# Fitting a minibinder to a DUF4160 protein

The binder covers a helical surface on its target, a DUF4160 domain-containing protein from Selenomonadaceae. Small alanines and flexible methionines form a nonpolar strip there, bordered by positively charged side chains and the target's C-terminal loop. Every judgment about binding here comes from scoring predicted structures, and nothing has been measured.

Target sequence: MRGDRLYFYYTICLFVRMKKVFTMPIICMFDGIKIYIYVERNERHSVPHLHAYYAEHSIVVDFEGNVLEGSLPRKKQAMLVAWTMMHEDELRANYDLMLEGQLPFRIDPLR

Starting sequence of the 64-residue minibinder: QETPEQLAERYNELGELVDRVHDTIKEMLGPDTPDAKELMAIVTRLADEGLQRIADAYMERAAQ

The predicted pose of the binder on its target:
């Protein structure tokens, strides 16, 4: 049996994840860093977190600034972590809104 | 709405947060590097705006 069905399923799953990321409202953007919060079906037991992207890099950070997954270039990662710590209360408020099915609000950039 | 005591607490909490953020920047980038100094200055400037708003609110409430 060829792997055609597994490849097709994998491709569909990747497409759905990519599309989901691109359709989520942006929380903040600065210095080429784009920041999103999204609640996935399987996040019931997950620590509240954000997703951020810089060029081809991606990272997941909790609202205390701890890196959960991925990385950015060192200076960009430090900027993101600093921003996250400075805005923890606003990030938690946005996460609670999104859990209730409401739109998040924009947060001021690091500047 | 907030009391002068609550505003003073927020003022102190923001200062402590800035200290923690500065420490984290030093850990990530090194304590005396140009990049760390630049980022800490940005954080300080952002915090000063917030500290000023809290101080202004405190003075308004204390004047009542």
């Amino acid at each position: 049996m060829r792997g055609d069905r597994l490849y097709f399923y994998y491709t569909i799953c990747l497409f759905v994840r990519m599309k989901k990321v691109f359709t989520m409202p942006i929380i903040c953007m600065f210095d080429g860093i784009k920041i999103y919060i999204y609640v996935e079906r399987n996040e019931r037991h997950s620590v509240p977190h954000l997703h951020a992207y810089y060029a081809e890099h991606s990272i997941v950070v909790d609202f205390e600034g701890n890196v959960l997954e991925g990385s950015l270039p060192r200076k960009k990662q430090a900027m993101l972590v600093a921003w996250t710590m400075m805005h923890e209360d606003e990030l938690r408020a946005n996460y609670d809104l999104m859990l209730e099915g409401q739109l998040p609000f924009r947060i001021d950039p690091l500047r | 709405q907030e009391t002068p005591e609550q505003l003073a607490e927020r003022y102190n909490e923001l200062g402590e947060l800035v200290d923690r953020v500065h420490d984290t920047i030093k850990e990530m980038l090194g304590p005396d590097t140009p990049d760390a100094k630049e980022l800490m200055a940005i954080v300080t400037r952002l915090a000063d705006e917030g500290l000023q708003r809290i101080a202004d609110a405190y003075m308004e409430r204390a004047a009542q």

From the binder's first helix, Leu17, Val21, Thr24 and Ile25 cover the patch formed by target Ala82, Met85 and Met86, while Met28 and Leu29 lie near target Arg74 and Ala78. From its second helix, Leu39, Val43 and Leu46 meet the nonpolar strip, Ile42 reaches the terminal loop, and Asp35 and Glu38 pair with target Lys75. Each candidate is built from and compared with the baseline, the best design up to that point.

## 1. Isoleucine 42 to valine

Mutating isoleucine 42 to valine in the binder's second helix is predicted to be very harmful. Ile42 rests against target Leu110 and Arg111, whereas the valine version cannot be placed reliably on the target. Valine is only one carbon smaller, which suggests that reaching this loop takes a close fit. The baseline keeps Ile42.

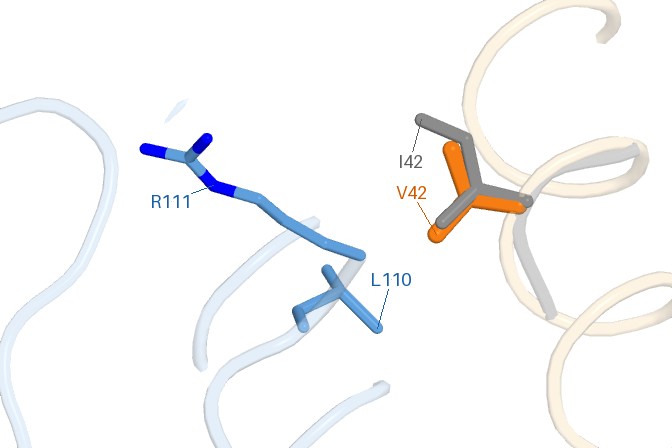
Isoleucine 42 to valine, overlaid on the baseline pose, with the old side chain gray, the new one orange, and target Leu110 and Arg111 blue. Dashes in these pictures mark polar contacts in a single prediction; a bond that most other predictions lack is treated as absent in the text.

## 2. Proline 31 to alanine, aspartate 32 to glycine

In the loop between the binder's helices, changing proline 31 to alanine and aspartate 32 to glycine brings a large predicted loss. Neither original residue touches the target consistently, yet the candidate has no dependable docked arrangement. Contacts do not explain this, though a more flexible loop might hold the helices less firmly. Both mutations are dropped.

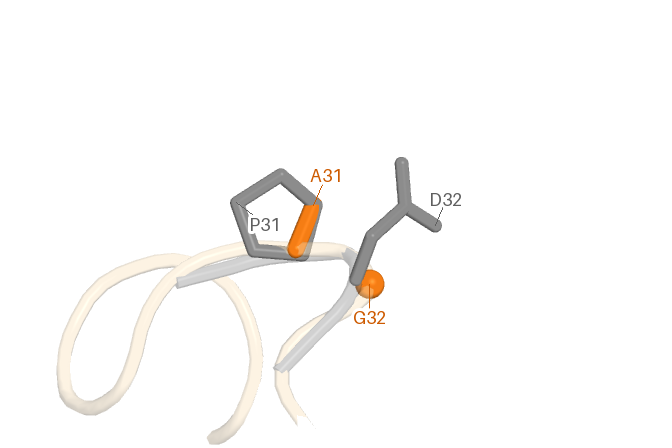
Proline 31 to alanine and aspartate 32 to glycine, overlaid on the baseline pose, with no target residue near enough to draw.

## 3. Leucine 17 to tyrosine

Changing leucine 17 to tyrosine in the first helix is predicted to boost binding. Leucine lies against target Met85 and Met86. Tyrosine keeps the Met85 contact and hydrogen bonds to that residue's backbone and to target Glu88, plausibly profiting from polar partners that leucine's side chain cannot use. Binder Leu39 also gains contact with target Ala82. This candidate becomes the baseline.

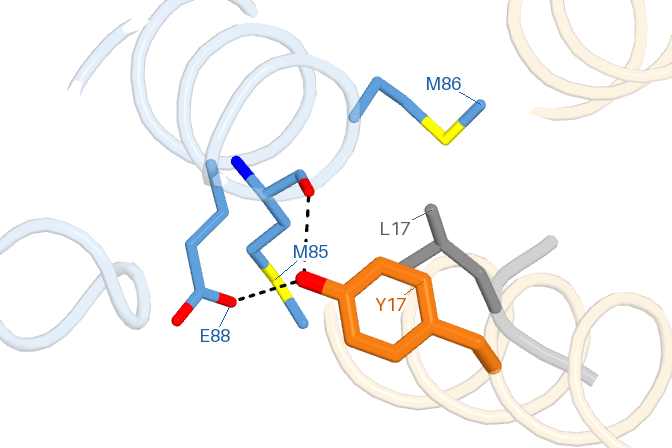
Leucine 17 to tyrosine, with target Met85, Met86 and Glu88.

## 4. Asparagine 12 to lysine, tyrosine 17 to leucine

The first-helix mutations asparagine 12 to lysine and tyrosine 17 to leucine are together favored by the calculation. The tyrosine's hydrogen bonds disappear, binder Leu17 and Leu46 return to target Met86, and binder Leu39 leaves target Ala82.

Only Lys12 now distinguishes the binder from the start, so it accounts for the predicted gain over that design. The contacts offer no reason, since neither residue at position 12 steadily meets the target. Tyrosine is not tested alongside Lys12, so the reversal itself cannot be credited. The new baseline carries Lys12 and Leu17.

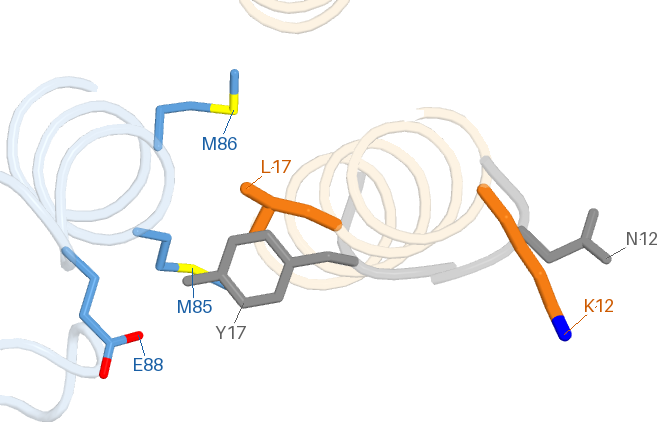
Tyrosine 17 to leucine and asparagine 12 to lysine, with target Met85, Met86 and Glu88.

## 5. Leucine 46 to glutamate

In the second helix, leucine 46 to glutamate is predicted to be harmless, with no clear benefit. Leucine's contact with target Met86 gives way to glancing contact with target Pro109, Leu110 and Arg111. The position may be peripheral enough to leave a charge exposed to water. The baseline retains Leu46.

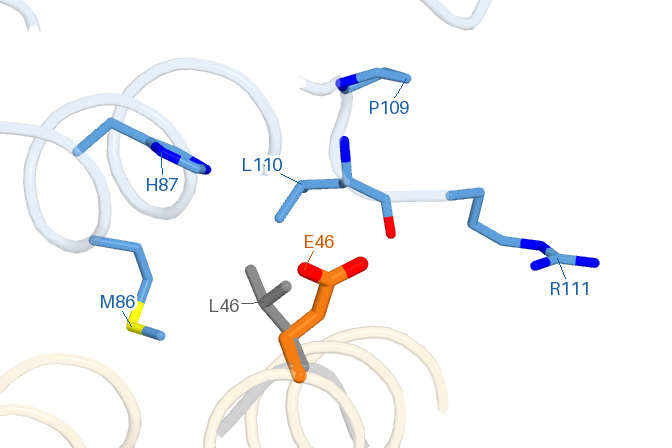
Leucine 46 to glutamate, with target Met86, His87, Pro109, Leu110 and Arg111.

## 6. Leucine 46 to histidine, alanine 47 to glutamate

Mutating leucine 46 to histidine and its neighbor alanine 47 to glutamate is predicted to diminish binding. His46 keeps contact with target Met86 and hydrogen bonds to target His87. Glu47 presses against Met86, which alanine only grazes. A charge beside methionine may cost more than the hydrogen bond returns, but the two effects cannot be separated. Neither mutation is kept.

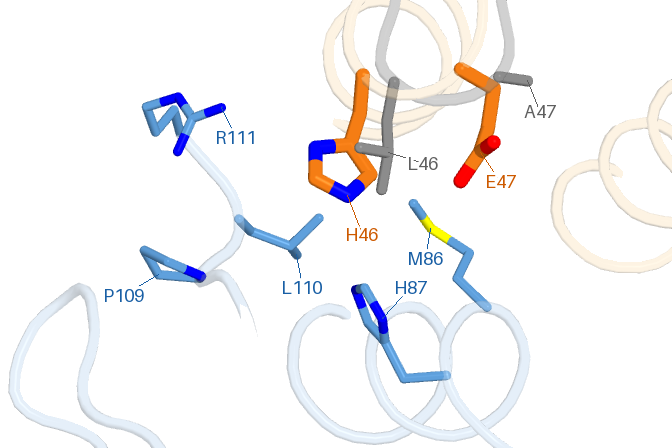
Leucine 46 to histidine and alanine 47 to glutamate, with target Met86, His87 and Pro109 through Arg111.

## 7. Alanine 47 to glycine, leucine 51 to lysine

Alanine 47 to glycine and leucine 51 to lysine, both in the second helix, are jointly predicted to stabilize the complex. Position 47 still only grazes target Met86, and position 51 has no lasting target contact before or after.

The differences appear elsewhere. Binder Val18 gains contact with Met86 as Leu46 eases away, while binder Ile42 settles against target Arg111 and binder Arg45 hydrogen bonds to that residue's backbone. This suggests a small shift in how the helices sit, attributable to neither mutation alone. Both enter the baseline.

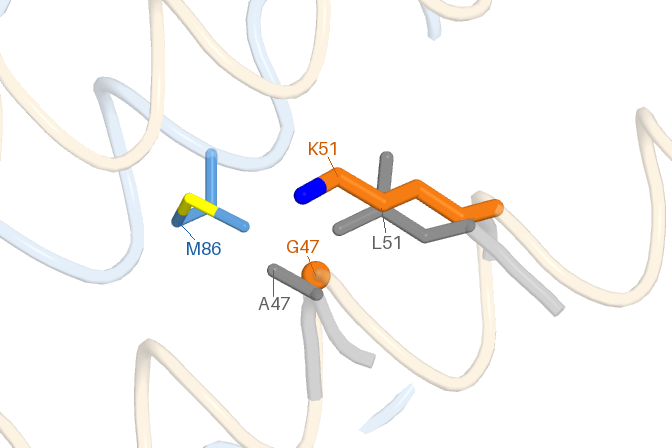
Alanine 47 to glycine and leucine 51 to lysine, with target Met86.

## 8. Methionine 28 to tyrosine, leucine 29 to aspartate

At the end of the first helix, methionine 28 to tyrosine with leucine 29 to aspartate is strongly disfavored by the calculation. Met28 lies across target Gln77, Ala78 and Val81 and makes a backbone hydrogen bond to target Arg74, while Leu29 covers Arg74 and Ala78. The candidate finds no convincing placement. A rigid ring may fit poorly, aspartate may spoil the nonpolar contact, or both. The baseline stands.

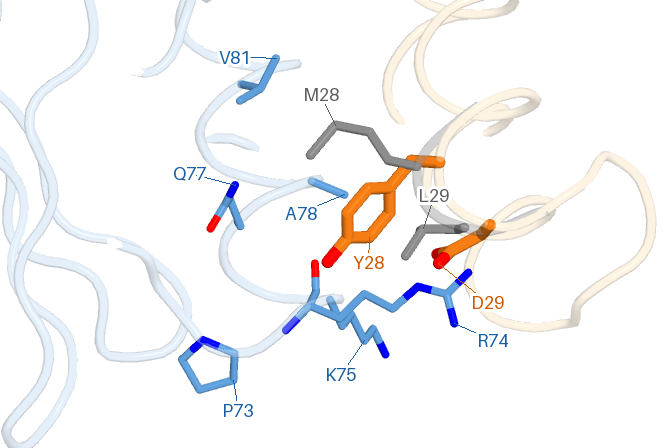
Methionine 28 to tyrosine and leucine 29 to aspartate, overlaid on the baseline pose near target Arg74, Gln77, Ala78 and Val81.

## 9. Leucine 39 to lysine

Mutating leucine 39 to lysine in the second helix is predicted to destabilize the complex severely. In the baseline, leucine nestles among target Ala78, Met79 and Leu110; with lysine, the binder's position becomes uncertain. Burying a charge among these nonpolar groups is the likely problem. Leu39 stays.

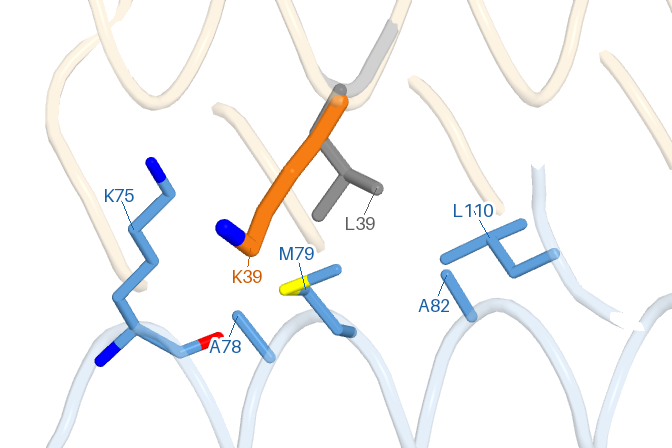
Leucine 39 to lysine, overlaid on the baseline pose near target Lys75, Ala78, Met79, Ala82 and Leu110.

## 10. Leucine 29 to tyrosine, leucine 46 to isoleucine

Combining leucine 29 to tyrosine with leucine 46 to isoleucine, one in each helix, gives a predicted loss. Tyr29 preserves the contacts with target Arg74 and Ala78, and Ile46 sits more firmly against target Met86 and Leu110. However, binder Met28 loses target Gln77, and binder Leu39 loses Leu110. The new shapes may disturb their neighbors' fit, and neither is carried forward.

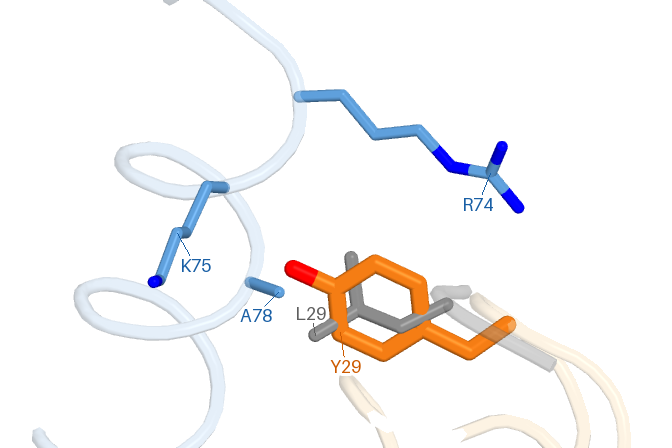
Leucine 29 to tyrosine, with target Arg74, Lys75 and Ala78.

## 11. Glutamate 38 to glutamine

Changing glutamate 38 to glutamine in the second helix leaves predicted binding about the same. The salt bridge to target Lys75 fades to a light touch. That bridge seems dispensable, perhaps because binder Asp35 also pairs with Lys75 and exposed charge pairs often contribute little. Glu38 remains in the baseline.

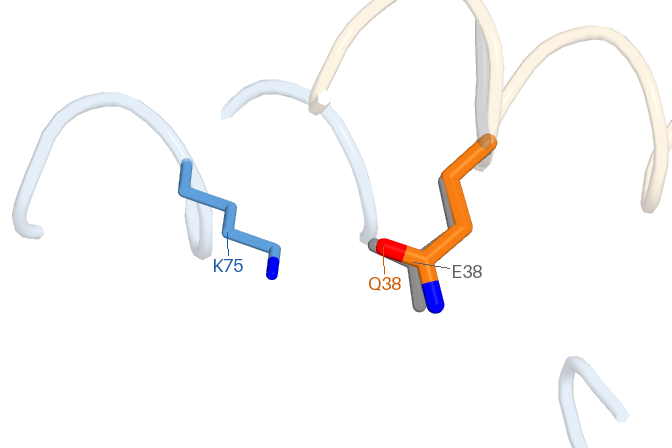
Glutamate 38 to glutamine, with target Lys75.

## 12. Leucine 17 to phenylalanine

Back in the first helix, leucine 17 to phenylalanine is predicted to diminish binding sharply. The ring reaches target Met85 as well as Met86, but binder Val18 and Val21 lose Met86 while Leu46 regains it. Phenylalanine may displace the valines without offering the hydrogen bonds that tyrosine makes in candidate 3, although that comparison spans different baselines. Leu17 is retained.

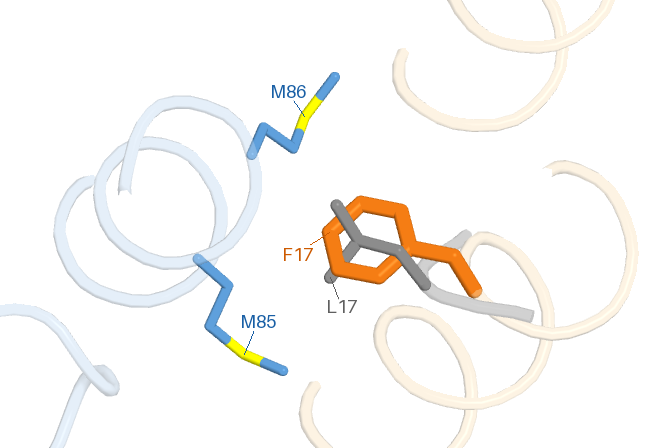
Leucine 17 to phenylalanine, with target Met85 and Met86.

## 13. Leucine 14 to methionine, leucine 29 to lysine

Together, the first-helix mutations leucine 14 to methionine and leucine 29 to lysine are predicted to be very harmful. Leu14 has no regular target partner, Leu29 leans on target Arg74 and Ala78, and the candidate cannot be docked with confidence. Repulsion between lysine and Arg74 is plausible, but an effect of Met14 on the binder's fold cannot be excluded. Both are discarded.

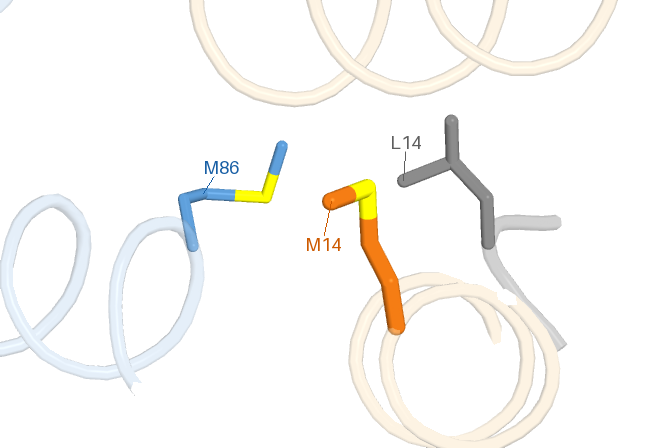
Leucine 14 to methionine, overlaid on the baseline pose, with target Met86.

## 14. Arginine 20 to tryptophan, leucine 39 to isoleucine

Arginine 20 to tryptophan in the first helix and leucine 39 to isoleucine in the second produce a large predicted loss. Tryptophan lies against target Met85, which arginine only skims, and binder Ile25 gains target Ala78. Ile39 keeps target Ala78 and Met79 but loses Leu110. Isoleucine's different branching may suit this site poorly, though tryptophan could also be responsible. The baseline is unchanged.

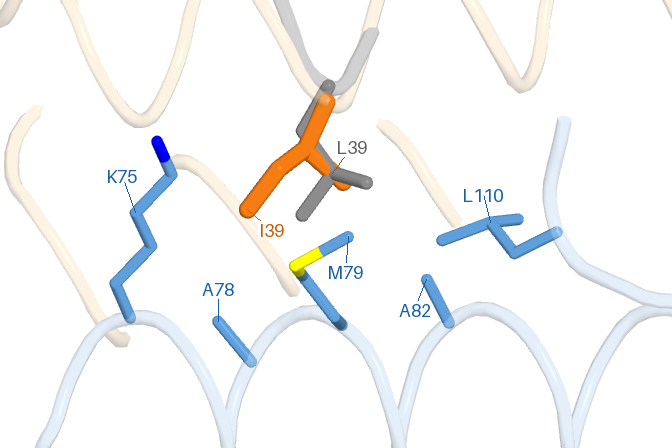
Leucine 39 to isoleucine, with target Lys75, Ala78, Met79, Ala82 and Leu110.

## 15. Leucine 39 to glutamate, arginine 45 to glutamate

Changing leucine 39 to glutamate and arginine 45 to glutamate in the second helix is heavily disfavored by the calculation. The mutations replace both a nonpolar contact with target Ala78, Met79 and Leu110 and a hydrogen bond donor to target Arg111's backbone, and no reliable complex emerges. Candidate 9 suggests that charge at position 39 could be enough to explain this. Neither mutation is adopted.

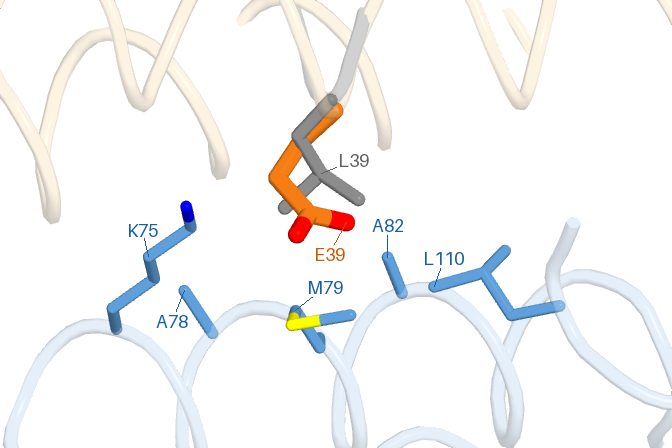
Leucine 39 to glutamate, overlaid on the baseline pose near target Lys75, Ala78, Met79, Ala82 and Leu110.

## 16. Valine 21 to leucine, isoleucine 42 to tryptophan

Valine 21 to leucine and isoleucine 42 to tryptophan enlarge a side chain on each helix and are predicted to destabilize the complex greatly. Both positions keep their partners, Trp42 hydrogen bonds to target Leu110's backbone, binder Glu38 gains a salt bridge to target Arg111, and binder Leu46 regains target Met86. Yet binder Leu17 and Val18 lose Met86, and binder Ile25 loses target Ala82. The extra bulk may lever the first helix away. The baseline holds.

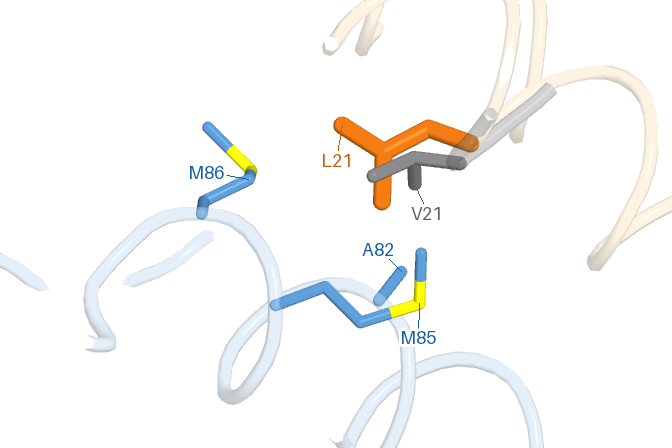
Valine 21 to leucine, with target Ala82, Met85 and Met86.

## The resulting design

Candidate 7 is the best overall, with a large predicted gain over the start. It carries asparagine 12 to lysine, alanine 47 to glycine and leucine 51 to lysine, none of which makes substantial contact with the target.

Final sequence: QETPEQLAERYKELGELVDRVHDTIKEMLGPDTPDAKELMAIVTRLGDEGKQRIADAYMERAAQ

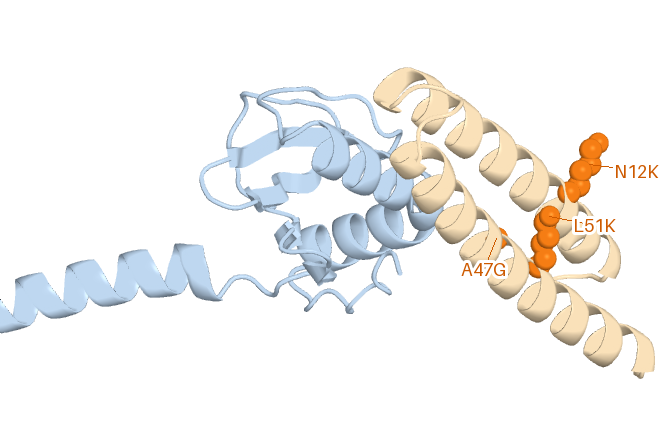
The whole final complex, with the target pale blue, the binder pale orange and side chains that differ from the start shown as orange spheres.

## What this target wants from a binder

The predictions favor closely fitted, mostly nonpolar side chains of moderate size along the target helix. Binder Leu17, Val18, Val21, Thr24, Ile25 and Val43 cover target Ala82, Met85 and Met86, while binder Met28 and Leu29 cover the region around target Arg74 and Ala78. Single mutations particularly support binder Leu39, against target Ala78, Met79 and Leu110, and binder Ile42, against the terminal loop.

At the edges, the favored design pairs binder Asp35 and Glu38 with target Lys75, and binder Arg45 with the backbone of target Arg111. Binder position 38 tolerates glutamine, and on earlier baselines position 46 tolerates glutamate and position 17 benefits from a hydrogen-bonding tyrosine. Positions outside the direct interface can also improve predicted binding.

The calculations disfavor charge at binder position 39, a shorter side chain at 42 and phenylalanine at 17. Less certainly, because the mutations come in pairs, they argue against charge at 29, added bulk at 21 and 42, and replacing the loop's Pro31 and Asp32. They also tend to disfavor new contacts that come at the expense of the existing nonpolar fit.